# Side-chain replacements in a minibinder against UPF0178 protein BAB1_1980

## The starting design

The starting design is a helical minibinder of 63 residues that lies against a helical face of UPF0178 protein BAB1_1980, from Alphaproteobacteria.

Target sequence: MENEPDTICILVDADACPVKAEIYRVAERHNLPVVIVANSFIAIPREAQRVERVVVSGNLDAADDWIAEHSRPGAVVVTADIPLASHALEKGASVIAPNGRIHTQSTIGNTLATRNLMDSLRSAGEVTGGPAPFAPKDRSAFLSALDLAIVRLKRAGFHAS

Starting binder sequence: QQQQQILERGFEDFDEFYDYMMENYGGFISREDYDSDEEFLEFLFQYHDDYQEVFREDEEEQQ

Predicted complex (target, then binder):
Amino acid sequence: MENEPDTICILVDADACPVKAEIYRVAERHNLPVVIVANSFIAIPREAQRVERVVVSGNLDAADDWIAEHSRPGAVVVTADIPLASHALEKGASVIAPNGRIHTQSTIGNTLATRNLMDSLRSAGEVTGGPAPFAPKDRSAFLSALDLAIVRLKRAGFHAS
Amino acid sequence: QQQQQILERGFEDFDEFYDYMMENYGGFISREDYDSDEEFLEFLFQYHDDYQEVFREDEEEQQ
């Protein structure tokens, strides 16, 4: 059996991801494979080992669809896309936003509802400002969140392949 | 008080706590990401506490 449910992998929604270098650092420390998924070419640094590139069609949804299809228990998904986060959670994956926010099935519904409300308010011209900009401390929050997610999986019986 | 929070976590002073955090998590910690020492220390406390929480699962089995 090629893909045993007891292995850890990191799936990255790489379009506009500000924390790719951070992902590579954590993956190297834990000796984990990383799949970066994008609708265009993403350069991978030479020192980044065990990083695979998957380039999907030019369709914006194609990367999200690929990640959701490959989500499973033991996969850690990195994405800023809330609908994708929800789909990956349904597949049993762990999901972390680039700002370090950890998504859970119990919280994702409220997150989706808040996002939809804010989109409606922006369309009506009643609210300014989208999500907060990525700040330097988000980098540290992300590093720690990803590290902890992997440790939780290891204690649950998952391992590096 | 910061010193009180350090003592509550089992360390004698900031230097001992900081050395522990750098030894165990130094690759993922950057002071430059924070505007102040207070904010950075809050991050260190949270990271330490989150790690301790991950390892507390064994206490659950006695129901």
């Amino acid at each position: 059996m090629e893909n045993e449910p007891d292995t850890i992998c990191i799936l990255v929604d790489a379009d506009a991801c500000p924390v790719k270098a951070e992902i590579y650092r954590v993956a190297e420390r834990h000796n984990l494979p990383v799949v970066i998924v994008a609708n265009s070419f993403i350069a991978i640094p030479r020192e980044a080992q065990r990083v695979e590139r998957v380039v999907v069609s030019g369709n914006l949804d194609a990367a999200d669809d690929w990640i959701a299809e490959h989500s499973r228990p033991g996969a850690v998904v990195v994405t800023a896309d809330i609908p994708l986060a929800s789909h990956a959670l349904e597949k049993g994956a762990s999901v972390i936003a680039p700002n370090g926010r950890i998504h859970t099935q119990s919280t994702i519904g409220n997150t989706l509802a808040t996002r939809n409300l804010m989109d409606s308010l922006r369309s009506a011209g009643e609210v300014t400002g989208g999500p907060a900009p990525f700040a330097p401390k988000d980098r540290s929050a992300f590093l720690s969140a990803l590290d902890l997610a992997i440790v939780r999986l290891k204690r649950a019986g998952f391992h590096a392949s | 008080q910061q010193q009180q929070q350090i003592l509550e976590r089992g360390f004698e002073d900031f230097d001992e706590f900081y050395d522990y955090m750098m030894e165990n998590y130094g690759g993922f910690i950057s002071r430059e990401d924070y505007d102040s020492d207070e904010e950075f220390l809050e991050f260190l406390f949270q990271y330490h506490d989150d790690y301790q929480e991950v390892f507390r699962e064994d206490e659950e089995e006695q129901q």

A binder loop sets F28 against target V26, R29, L143 and D147, and D33 and Y34 near target K137 and S140. The binder's third helix follows the target from K137 to R155, with a salt bridge at each end, made by binder E39 and D58.

All structures and binding outcomes here are computed predictions, not measurements. Each candidate is built from, and compared with, the parent sequence, meaning the best design so far.

## F43S/D50L/V54F/F55V

These replacements all fall in the third helix, where F43 touches target S140 and S144, D50 touches target L148, V54 target R152, and F55 target R155. The combined substitution reduces predicted affinity for the target.

The candidate has no reliable pose and is dropped. Losing two aromatic rings may strip away useful packing, but no single replacement can be blamed.

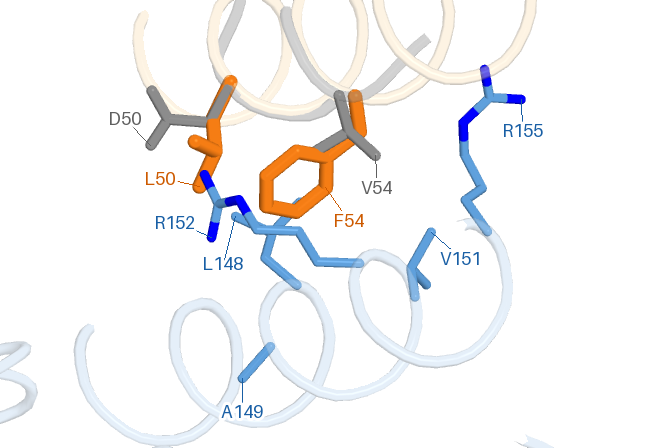
V54F and D50L overlaid on the parent's pose near target L148, R152 and R155, with old side chains gray, new ones orange and target residues blue. Throughout, dashed lines are the polar contacts of just the one model drawn; the text counts only contacts that most of the models share.

## Y47R

Y47, in the same helix, rests against target S144 and L148 and hydrogen-bonds to target D147. It is Y47R whose consequences are considered here: predicted binding improves.

Arginine hydrogen-bonds to target S144 and the backbone of target A141. Binder I29, S30 and D33 gain contacts around target S140 and S144, while binder F43 and Y51 lose some packing. A long, flexible hydrogen-bond donor probably suits this polar patch better than a rigid ring. Y47R is carried forward.

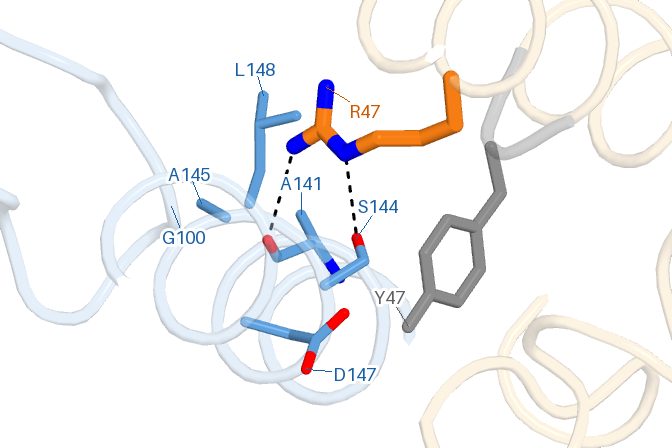
Y47R with target A141, S144, D147 and L148.

## F28D/D33M/D50I/D58M

F28 fills the site around target V26 and L143, and D33 hydrogen-bonds to target K137 and S140. D50 touches target L148, and D58 pairs with target R155. Introduced together, these replacements are a large setback for predicted binding.

No dependable pose emerges, and the parent stays. Putting a carboxylate into a partly hydrophobic site beside target D147 is one plausible cause, and removing the D33 side chain is another.

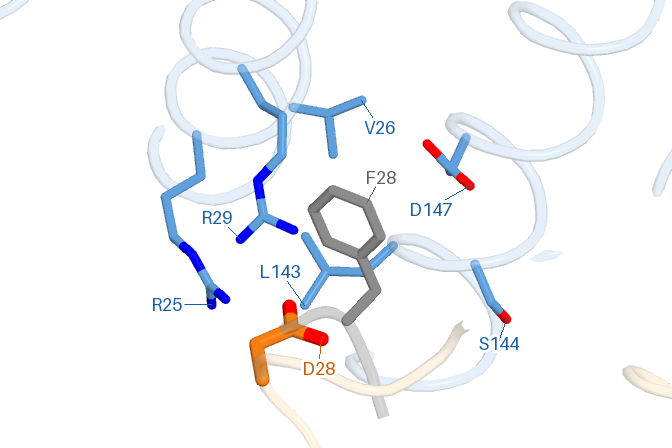
F28D overlaid on the parent's pose, with target V26, R29, L143 and D147.

## D58F

Near the end of the third helix, D58 forms a salt bridge with target R155. With D58F present, the binder's modelled grip on the target stays about the same.

The ring lies against target R152, R155 and A156. Arginine offers nonpolar surface as well as charge, so packing may make up for the lost ion pair. The parent is retained.

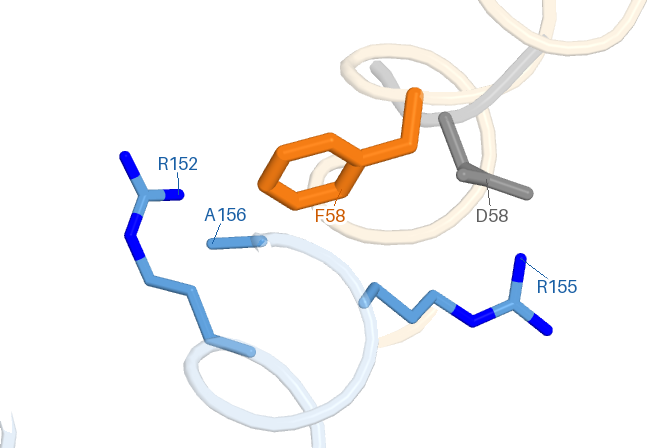
D58F with target R152, R155 and A156.

## Y34F

Loop residue Y34 leans on target K137 and S140. The Y34F substitution enhances predicted affinity.

Phenylalanine touches the same residues, so the contacts do not explain the gain. The hydroxyl had no hydrogen-bond partner on the target, and removing it may lower the cost of shedding water. Y34F joins the parent sequence.

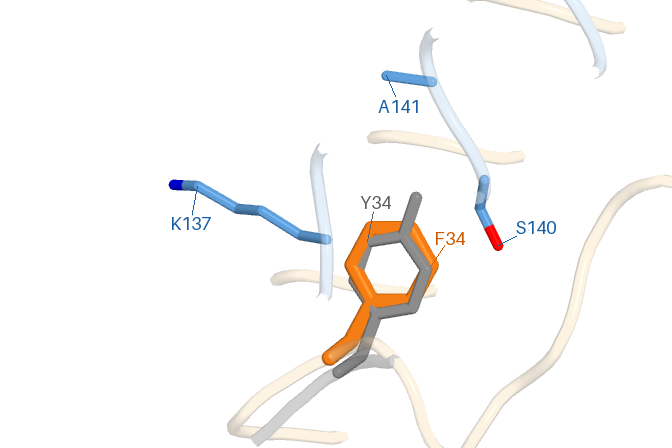
Y34F with target K137, S140 and A141.

## V54E

V54 sits in the third helix against target R152. When it becomes glutamate, predicted binding worsens sharply.

The candidate cannot be placed with confidence and is discarded. Although a salt bridge looks possible on paper, target L148 and V151 are also close, and the site probably favors a compact nonpolar group over a partly buried charge.

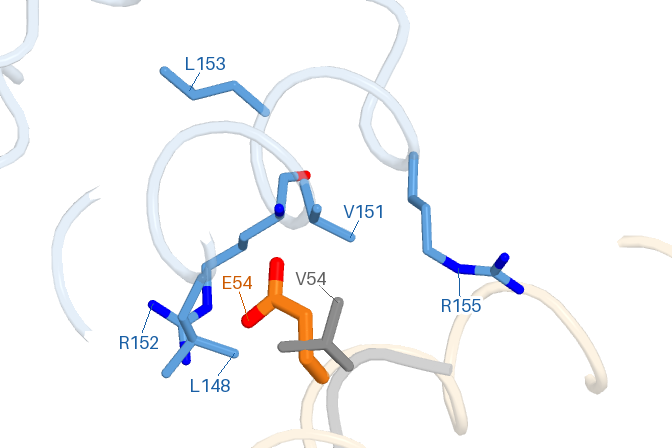
V54E overlaid on the parent's pose, with target L148, V151, R152 and R155.

## H48Y/D58F

In the current parent, neither H48 nor D58 of the third helix keeps a steady contact with the target. Introduced into this binder, H48Y/D58F is a predicted improvement.

F58 meets target R152, R155 and A156, while Y48 makes no lasting contact. The pose shifts: binder L7 reaches target V151, and binder E8 and Y20 hydrogen-bond to target R155 and D147. Binder G27 loses its bond to target R25, and F28 leaves target V26 and R29.

D58F alone was neutral in an earlier parent, so the gain may depend on H48Y, on the changed background, or on both. The pair is carried forward.

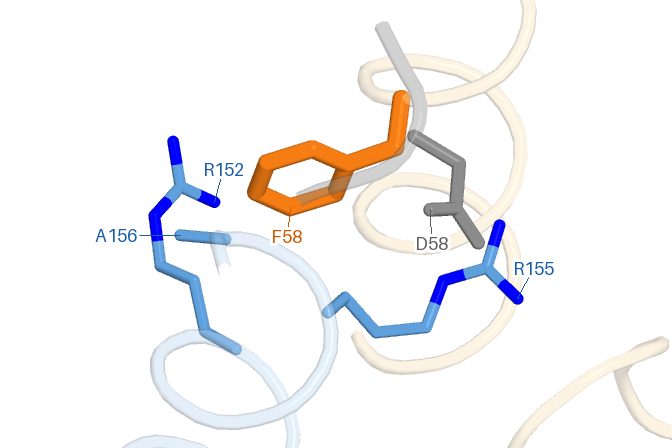
D58F with target R152, R155 and A156, the previous binder overlaid on the new pose.

## I29M/R47E/V54R/F55L

Loop residue I29 touches target S140 and L143, and R47 bonds to target A141 and S144. V54 and F55 cover target L148, V151, R152 and R155. With all four replaced, the binder's hold is expected to loosen greatly.

The pose becomes uncertain, and the parent stays. Glutamate cannot donate the hydrogen bonds that arginine can, and R54 brings positive charge toward target R152. Either could contribute.

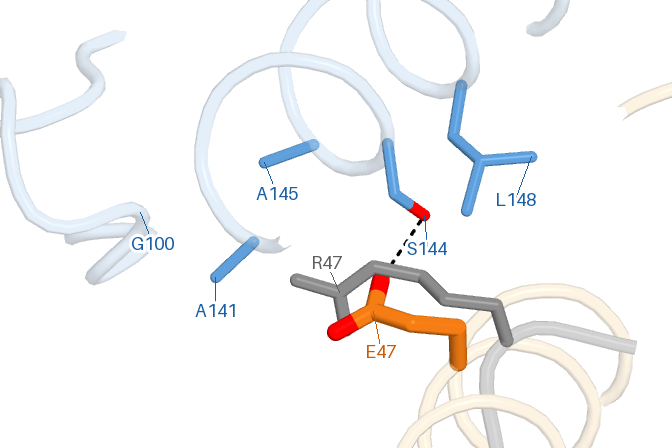
R47E with target A141, S144, A145 and L148.

## F34M/E57V

F34 contacts target K137 and S140, while E57, in the third helix, forms a salt bridge with target R152. The F34M/E57V substitution reduces predicted affinity.

Methionine touches only target K137, and valine has no steady partner. The lost ring, the lost ion pair or both could be responsible. Neither replacement is kept.

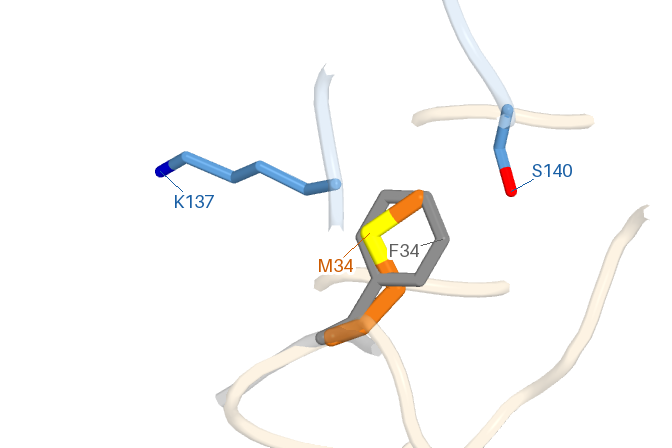
F34M with target K137 and S140.

## F28Y

Since the pose shift, loop residue F28 lies among target A21, E22, R25 and L143. For F28Y, predicted binding holds about level.

Tyrosine keeps these contacts except the one with target E22. The ring seems to do the work, with the hydroxyl merely tolerated. The parent is unchanged.

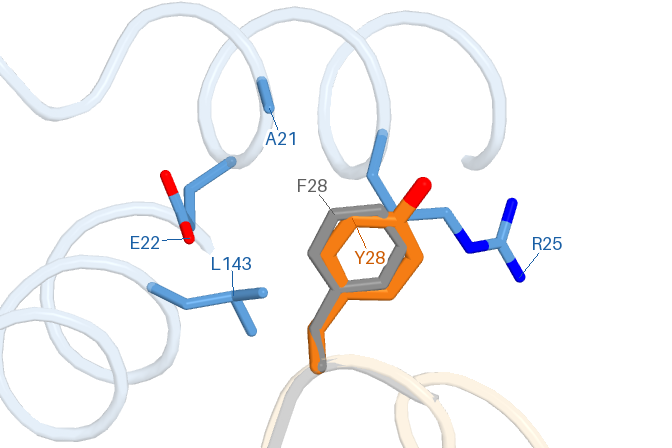
F28Y with target A21, E22, R25 and L143.

## F58H

F58 rests on target R152, R155 and A156. Introduced here, F58H is a roughly neutral change for computed binding.

Histidine loses target R152 but keeps the others, and binder F55 gains a backbone hydrogen bond to target R155. This edge of the interface appears to accept varied chemistry. The parent keeps F58.

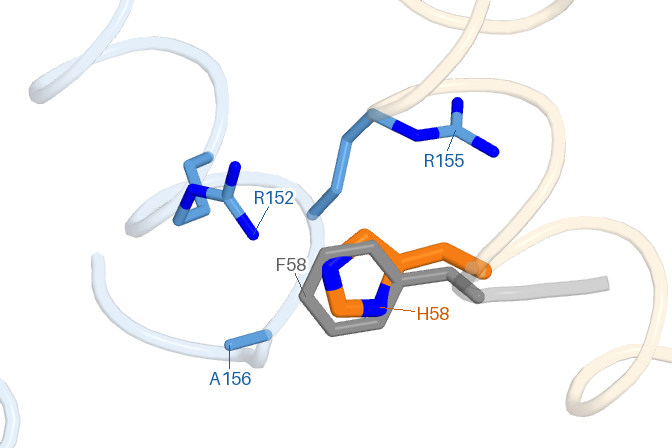
F58H with target R152, R155 and A156.

## R47G

R47 hydrogen-bonds to target S144 and the backbone of target A141. With glycine in its place, the modelled hold loosens drastically.

No trustworthy pose remains, so R47 stays. Glycine removes the side chain's bonds and packing, and it also tends to destabilize helices, so both interface and fold may suffer.

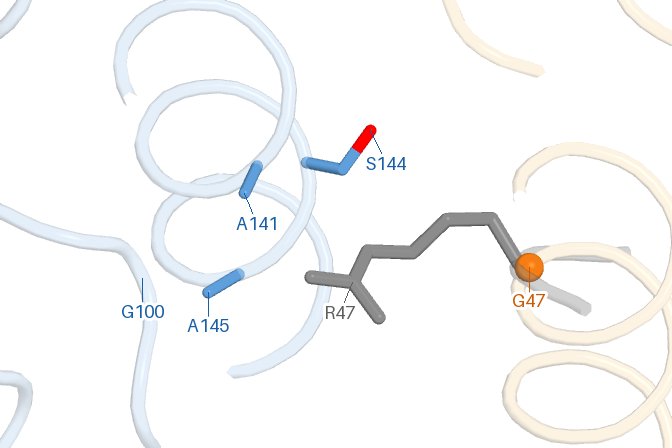
R47G with target A141, S144 and A145.

## S30M

Loop residue S30 only grazes target S140. The S30M substitution is essentially neutral with respect to predicted affinity.

Methionine makes the same marginal contact, suggesting that the extra nonpolar surface finds nothing to cover. It is not adopted.

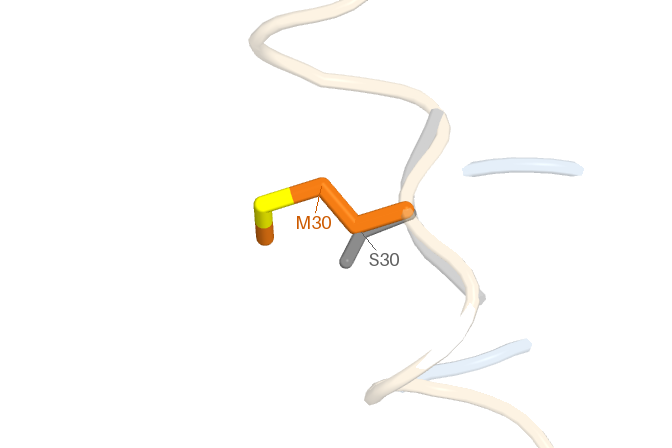
S30M, with no target residue near enough to be drawn.

## Y18K/F28Y/S30K/D50A

Y18, in the second helix, has no steady target contact, and F28 sits by target A21, E22, R25 and L143. S30 and D50 just brush target S140 and L148, respectively. With this set of replacements, predicted binding improves.

The contacts do not show why. Y28 loses target E22, the other replaced positions remain peripheral, and binder D33, R47 and Y51 each lose a hydrogen bond to the target's backbone. F28Y alone was neutral. Alanine may steady the helix, or the reduced negative charge may help this acidic binder fold, but neither idea is tested separately. All four are carried forward.

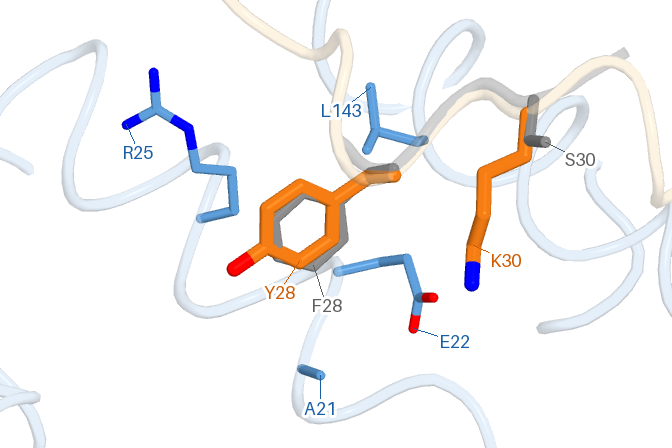
F28Y and S30K, with target A21, E22, R25 and L143.

## Q5E/F45M

Q5, in the first helix, and F45, in the third, make no persistent contact with the target. Introduced together, Q5E/F45M leaves expected binding about where it was.

Neither new side chain engages the target, which probably explains the indifference. The parent stands.

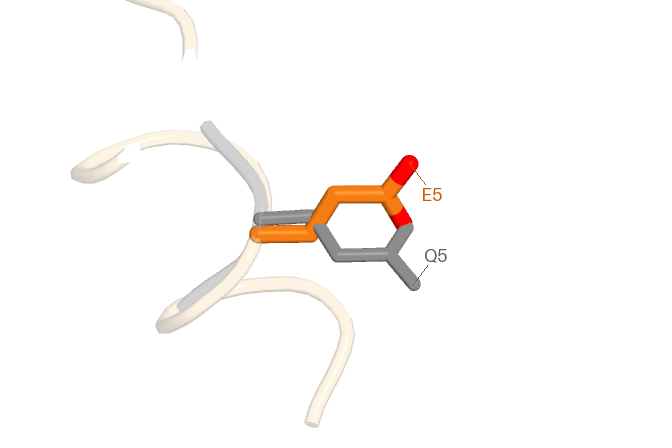
Q5E, with no target residue close enough to show.

## L41Q

L41 belongs to the third helix and has no stable partner on the target. With L41Q present, the predicted hold is much the same.

Glutamine also stays clear of the interface, and the fold apparently tolerates it. The replacement is not kept.

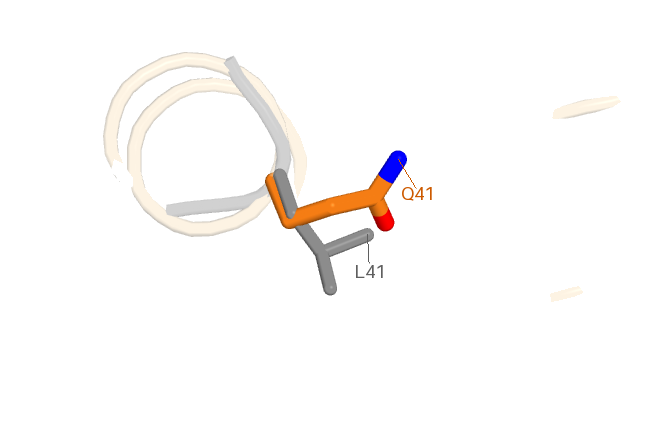
L41Q, with no target residue within drawing range.

## The resulting design

The best design carries Y18K/F28Y/S30K/Y34F/Y47R/H48Y/D50A/D58F. It is predicted to bind far better than the starting design, and its interface is modelled with confidence.

Final binder sequence: QQQQQILERGFEDFDEFKDYMMENYGGYIKREDFDSDEEFLEFLFQRYDAYQEVFREFEEEQQ

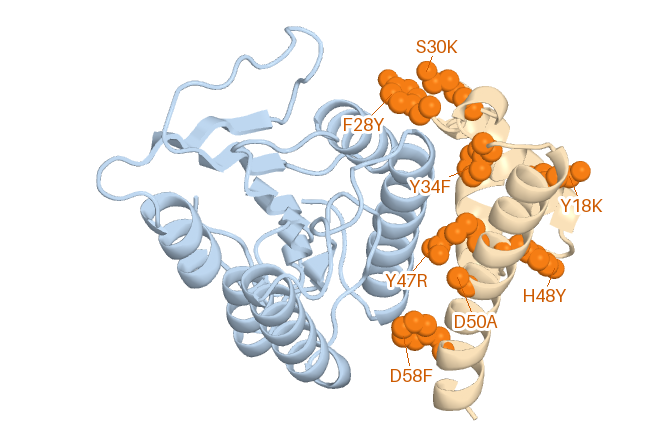
The final complex, with the target pale blue, the binder pale orange and side chains that differ from the start as orange spheres.

## What the target wants

The predictions favor arginine at binder position 47, donating hydrogen bonds near target S144, and phenylalanine over tyrosine at 34, against target K137 and S140. They favor compact, nonpolar valine at 54, between target L148 and R152. Either phenylalanine or tyrosine serves at 28, near target R25 and L143, and either phenylalanine or histidine at 58, by target R155.

Other binder contacts define the modelled interface but were never tested singly. Y20, Y25 and Y51 hydrogen-bond to target D147; I29, F43 and F55 supply nonpolar packing; and E39 and E57 pair with target K137 and R152.

The predictions argue against glycine at 47, glutamate at 54, and replacing several central contacts at once. Binder positions 5, 30, 41 and 45 tolerate the replacements tried, but are unlikely to carry the interface.